# Reading an antibody interface with an Acorus calamus proteinase inhibitor

The target is a proteinase inhibitor from Acorus calamus: MVDCGGKLEWPELVGVKVDVATLIIERENPHVKAAWIPCGRFRFPECCCNRVYLEFSADSTVCKIPRVG

The starting binder is an antibody Fv: VH: QVQLVQSGAEVKKPGSSVKVSCKASGYTSSNYYIHWVRQAPGQGLEWMGVIIFHVGEPDYNQRFKGRVTITADESTSTAYMELSSLRSEDTAVYYCAREDVLLTKMAYWGQGTLVTVSS VL: DIVMTQTPLSLSVTPGQPASISCRSSRSLLNSNGVTYLHWYLQKPGQSPQLLIYKVSNRDIGVPDRFSGSGSGTDFTLKISRVEAEDVGVYYCSQITEFPVTFGQGTKLEIK

The site centres on the target's strand from K33 to P38 and the following loop, which carries R41, F42 and F44. Around them lie E26 on a helix and R51, Y53 and F56 on strands.

Binder residues are marked VH or VL and numbered sequentially along each chain; unmarked residues are the target's. All structures and outcomes are computed, not measured in an assay. Each round mutates the working design, the best one so far.

## VH V101G

Can CDR-H3 spare a side chain, as in VH V101G? The mutation is predicted to weaken binding. The valine rests against W36 and F56, whereas glycine only grazes F56. Lost hydrophobic cover is the likely cost, despite a new contact between VH T104 and P38. The valine stays.

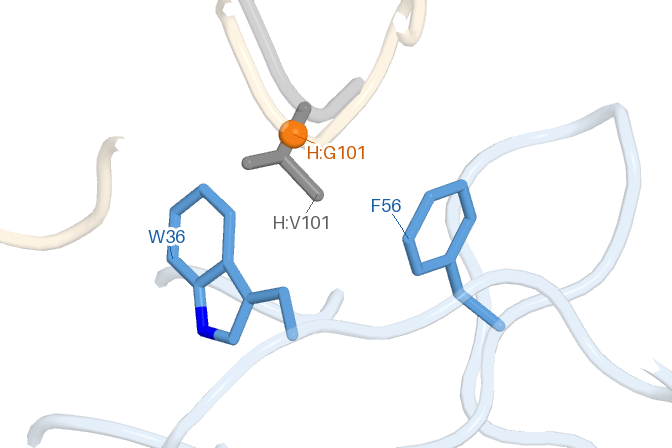
VH V101G beside W36 and F56, with the old side chain gray, the new one orange and target residues blue. In every panel, a dashed line is a polar contact in that particular model; the discussion ignores those that don't recur across predictions.

## VH H54R and VL S32D/F99P

What do VH H54R and VL S32D/F99P do together? Predicted binding is about the same, and none is kept. The arginine adds a salt bridge to E26 but loses the histidine's backbone hydrogen bond to K33. VL P99 meets F42 instead of R41 and F44, and VL D32 makes no lasting contact. Gains and losses may cancel.

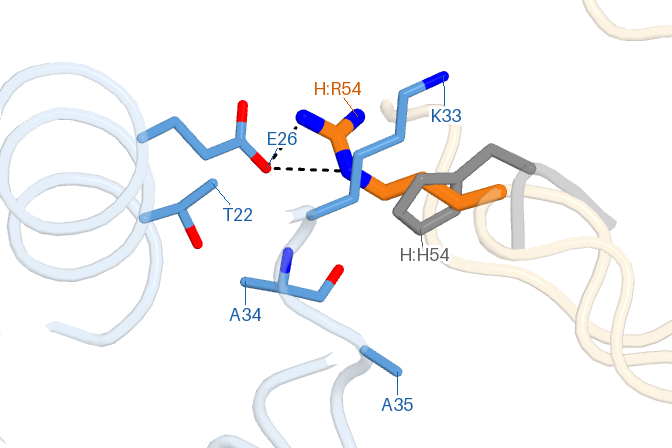
VH H54R among T22, E26, K33, A34 and A35.

## VH E57D/T104S and VL T97L

How does the design fare with VH E57D/T104S and VL T97L? It is predicted to bind better, and all three mutations enter the working design.

In CDR-H2, the shorter VH D57 keeps the salt bridge to R51 and adds a hydrogen bond to Y53. In CDR-H3, VH S104 hydrogen-bonds to R41, which the threonine only brushed. VL L97 remains peripheral. The new polar bonds plausibly help, though no mutation is tested alone.

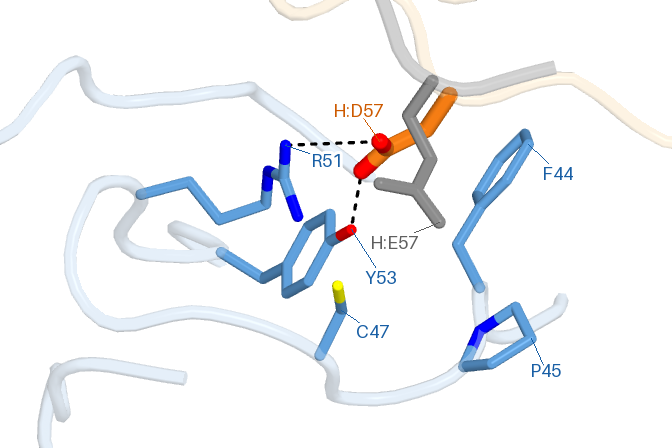
VH E57D with F44, R51 and Y53.

## VH Y33W/I52W and VL Y37V

What follows from VH Y33W/I52W and VL Y37V? The set is predicted to impair binding severely and is dropped. Beforehand, VH Y33 bonds to the W36 backbone, VH I52 touches A35 and F44, and VL Y37 lies against R41. The variant cannot be placed reliably, so crowding by two tryptophans is only a guess.

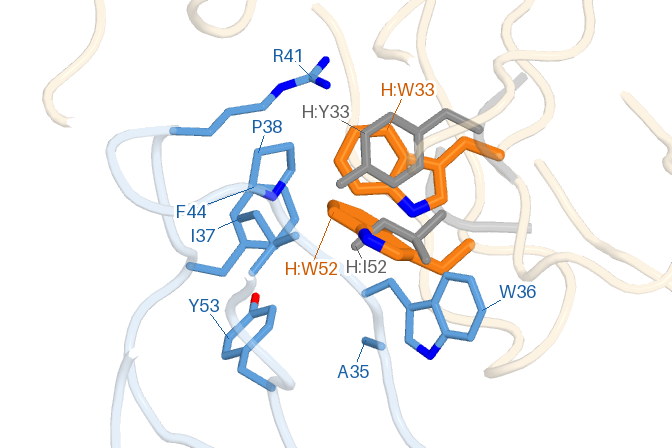
VH Y33W/I52W with A35, W36, R41 and F44.

## VH Y33Q

Can glutamine stand in for this CDR-H1 tyrosine? VH Y33Q is predicted to weaken binding. Glutamine reaches F44 but gives up the W36 backbone bond and the F42 contact, and VH S104 loses its bond to R41. The tyrosine, which stays, seems to suit this spot by offering both a ring and a well-placed hydroxyl.

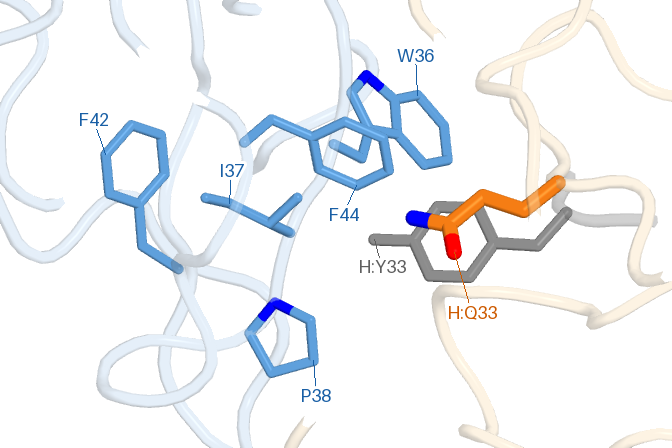
VH Y33Q near W36, F42 and F44.

## VH D59N

Does removing a CDR-H2 charge with VH D59N matter? Predicted binding hardly changes, so aspartate remains. Asparagine keeps the F44 contact and adds a hydrogen bond to the R43 backbone, while VH D57 sits less closely against R51. An extra hydrogen bond need not bring a net gain.

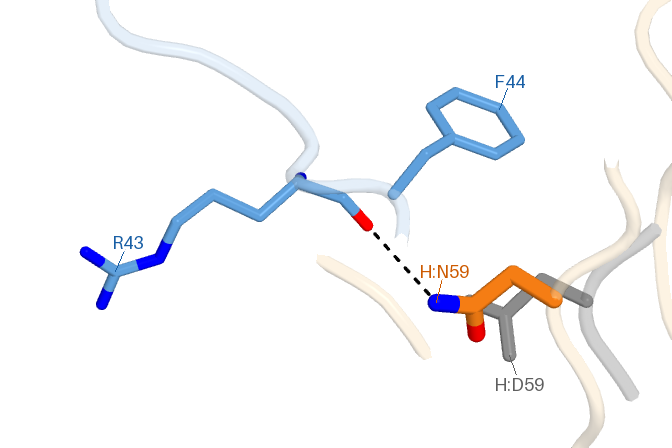
VH D59N beside R43 and F44.

## VH H54Y

What does a longer aromatic side chain do in CDR-H2? VH H54Y is predicted to strengthen binding and is carried forward.

Histidine touches K33 and bonds to the A34 backbone. Tyrosine gives up that bond but lies against E26, K33 and A34, hydrogen-bonding to E26 and, through its backbone, to K33. VH I52 also gains contact with I37. Spanning the target's strand and helix probably accounts for the benefit.

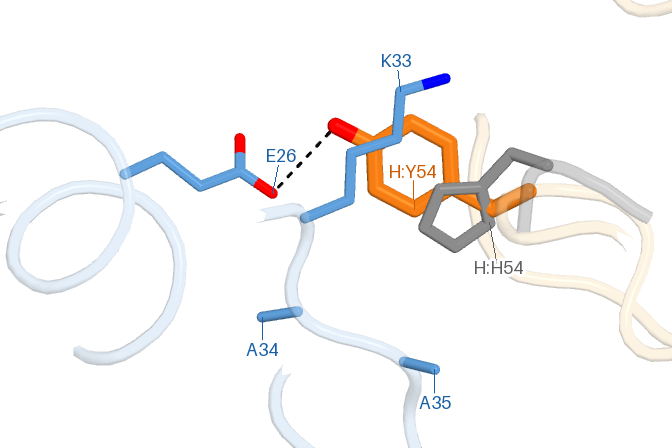
VH H54Y with E26, K33, A34 and A35.

## VH Y54N/V55T and VL F99A

What happens with VH Y54N/V55T and VL F99A? The variant is predicted to bind worse and is set aside. VH N54 bonds to K33 and A34 but misses E26, VH T55 loses the valine's contact with K33, and VL A99 leaves F44 and only skims F42. Losing the reach to E26 may matter, but this round cannot separate the causes.

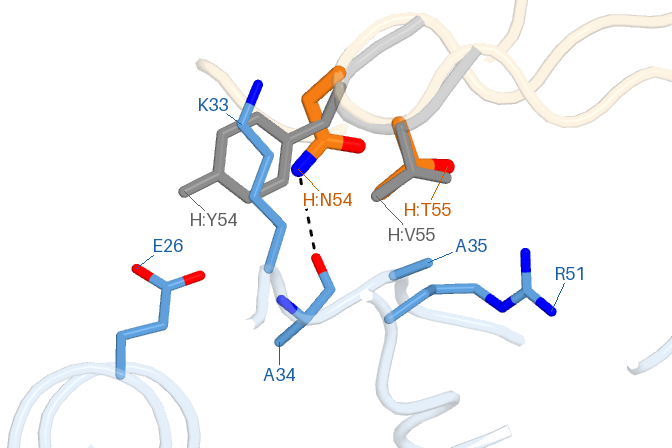
VH Y54N/V55T near E26, K33, A35 and R51.

## VH Y54F/L102W and VL Y37D

How do VH Y54F/L102W and VL Y37D compare with the working design? They are predicted to weaken binding greatly and are discarded. Lacking the hydroxyl, VH F54 retains only its backbone bond to K33. VL D37 loses the tyrosine's contact with R41, despite a complementary charge. VH W102 adds V18 and S60 to the leucine's contacts, but that wider reach apparently cannot offset the losses.

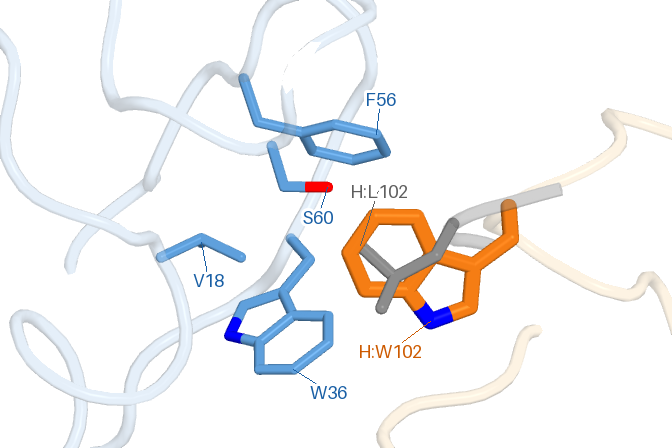
VH L102W among V18, W36, F56 and S60.

## VH D57F

Can a ring replace the acid in VH D57F? The swap is predicted to impair binding. Phenylalanine leans on C48 and R51, but forms neither the salt bridge to R51 nor the hydrogen bond to Y53. This patch appears to prefer a charged partner, and aspartate is retained.

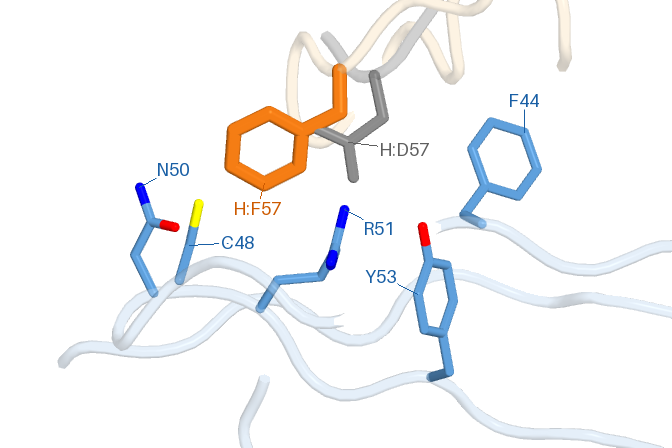
VH D57F with F44, C48, R51 and Y53.

## VH I52L/Y54R and VL N31E

What comes of VH I52L/Y54R with VL N31E? This variant is predicted to bind far worse, so the working design stands. VH R54 forms a salt bridge with E26, but VH L52 shifts from I37 and F44 to A35 and Y53. Hydrogen bonds to the target's backbone also vanish: VL N31 to C39, VH N31 to A34 and VH Y33 to W36. Their loss probably outweighs the new charge pair.

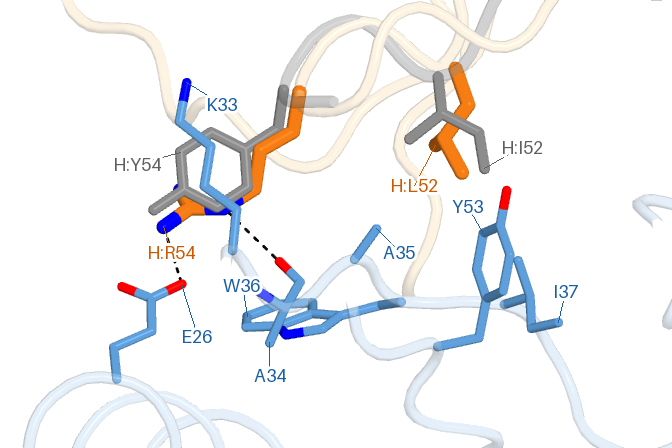
VH I52L/Y54R near E26, A34, I37 and Y53.

## VL F99A

What does VL F99A do alone? It leaves predicted binding essentially unchanged and is not adopted. Alanine at this CDR-L3 position keeps the F42 contact and loses F44. The ring seems dispensable, which points to VH Y54N/V55T as the likelier cause of the earlier setback involving this mutation.

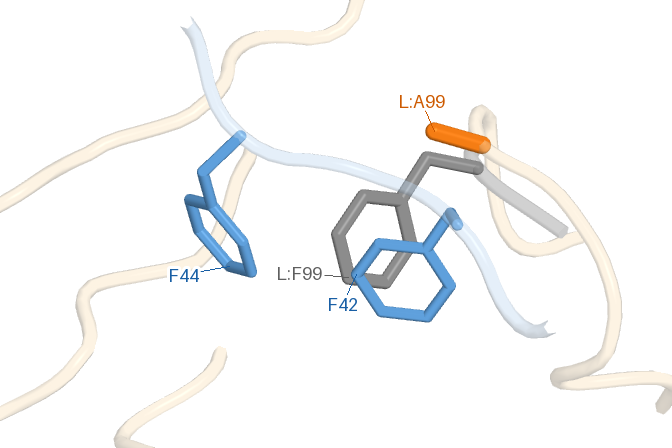
VL F99A beside F42 and F44.

## VH P58T

Does exchanging a rigid CDR-H2 proline through VH P58T make a difference? Binding is predicted to stay about level, and proline remains. Both residues merely brush F44, so the position seems peripheral, although VH I52 does lose its contact with I37.

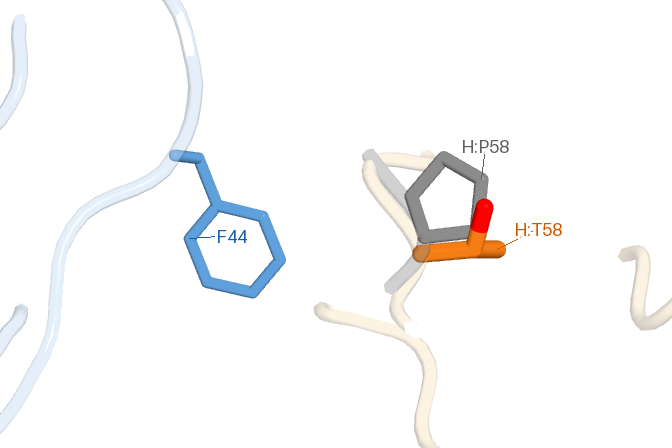
VH P58T next to F44.

## VH Y54K/V55T and VL S32T

Where do VH Y54K/V55T and VL S32T lead? They are predicted to improve binding and join the working design.

VH K54 replaces the tyrosine's hydrogen bond to E26 with a salt bridge, lies along K33, A34 and A35, and bonds to the A34 backbone. VH T55 trades the valine's contacts with K33, A35 and R51 for a hydrogen bond to Y53. VL T32 stays marginal. Together the CDR-H2 changes plausibly outweigh the lost bonds from VH N31 to A34 and VH S104 to R41.

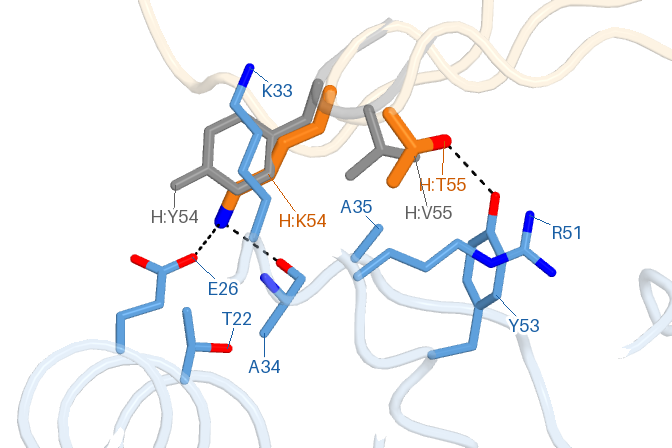
VH Y54K/V55T with E26, K33, A34, A35 and Y53.

## VH S29D/D59V and VL F99A

What is the effect of VH S29D/D59V with VL F99A? Predicted binding is much the same, and none is carried forward. VH D29, like the serine, makes no stable contact, VH V59 still meets F44, and VL A99 still meets F42. Nearby, new contacts from VH V50 to F42 and F44 may balance losses such as the bond from VH N31 to W36.

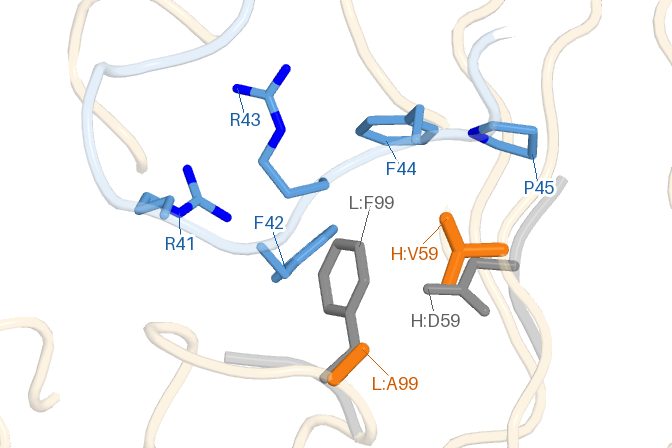
VH D59V and VL F99A near R41, F42 and F44.

## VH Y33I/I52L/E99G

How does the interface respond to VH Y33I/I52L/E99G, a change in each heavy-chain CDR? The combination is predicted to weaken binding sharply and is rejected. It removes the hydroxyl that bonds to W36 and the acid that pairs with R41, and reshapes a side chain touching F42, F44 and Y53. No trustworthy arrangement of the complex emerges, so the new contacts are unknown.

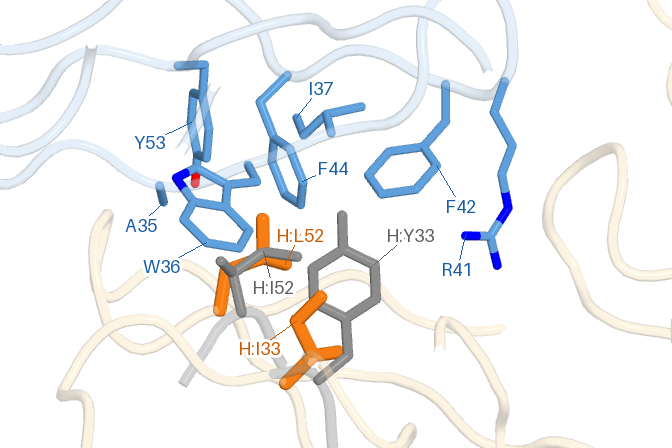
VH Y33I/I52L, overlaid on the earlier design's pose, with W36, F42, F44 and Y53.

## VH D59V

And VH D59V by itself? It is predicted to impair binding, so aspartate stays. Either residue touches F44, but with valine, VH I52 loses F42 and Y53, and VH T55 loses its bond to Y53. The cost may therefore be indirect. The contacts do not clearly explain why valine is tolerated alongside VH S29D and VL F99A.

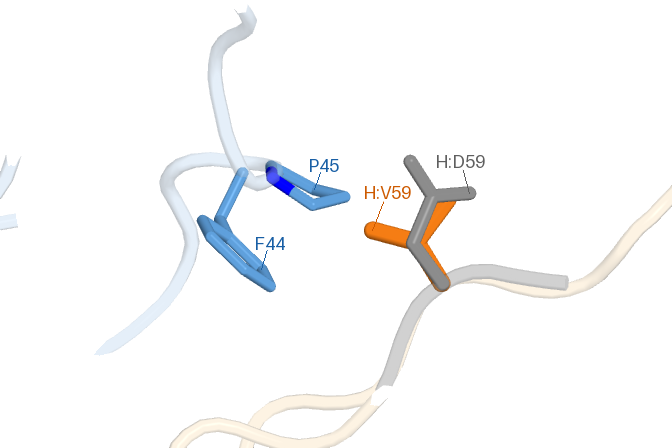
VH D59V beside F44 and P45.

## VH K54F and VL T32V/N33D

What do VH K54F and VL T32V/N33D bring? The variant is predicted to bind much worse and is not kept. Phenylalanine loses the E26 salt bridge and the A34 bond, making only a backbone bond to K33, while VH I52 and VH T55 lose interactions with Y53. The VL positions make only glancing contact before and after, so VH K54F is the likelier cause, though it is not isolated.

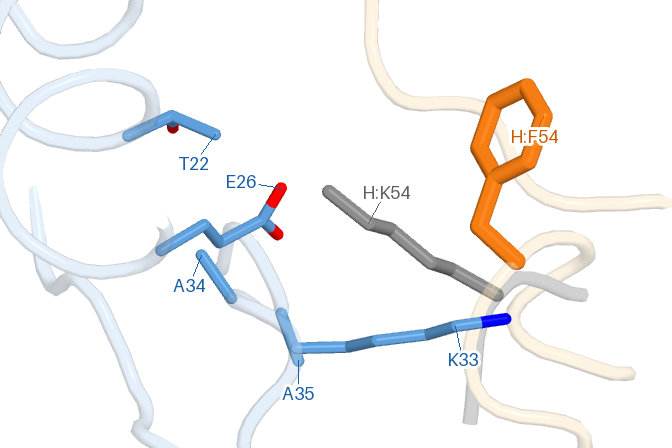
VH K54F among E26, K33, A34 and A35.

## The final design and what the target wants

The best design carries VH H54K/V55T/E57D/T104S and VL S32T/T97L. Its interface is modelled with confidence, and it is predicted to bind far better than the start.

Its sequence is: VH: QVQLVQSGAEVKKPGSSVKVSCKASGYTSSNYYIHWVRQAPGQGLEWMGVIIFKTGDPDYNQRFKGRVTITADESTSTAYMELSSLRSEDTAVYYCAREDVLLSKMAYWGQGTLVTVSS VL: DIVMTQTPLSLSVTPGQPASISCRSSRSLLNTNGVTYLHWYLQKPGQSPQLLIYKVSNRDIGVPDRFSGSGSGTDFTLKISRVEAEDVGVYYCSQILEFPVTFGQGTKLEIK

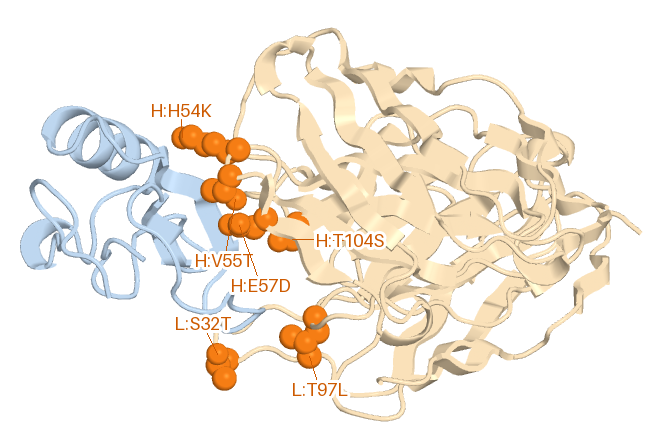
The whole final complex, with the target pale blue, the binder pale orange and side chains that differ from the start as orange spheres.

The predictions favor a binder that hydrogen-bonds to the target's exposed backbone and covers its aromatic residues. VH N31 and VH Y33 bond to W36, and VL N31 to C39. Hydrophobic VH V101 and VH L102 cover W36 and F56, while VH I52 fits against F42, F44 and Y53.

Around this core, they favor matched polar partners: lysine or tyrosine at VH 54 to reach E26, threonine at VH 55 alongside that lysine, and aspartate at VH 57 for R51 and Y53. VH E74 pairs with K33, and VH E99 with R41, which VL Y37 and VL I96 also hold. VH 58 and VL 99 tolerate the substitutions tried.

The predictions disfavor glycine at VH 101, glutamine at VH 33, phenylalanine at VH 57 and valine introduced alone at VH 59. Combinations that put phenylalanine at VH 54, or replace VH I52 or VL Y37, fare especially poorly, although the blame there may be shared.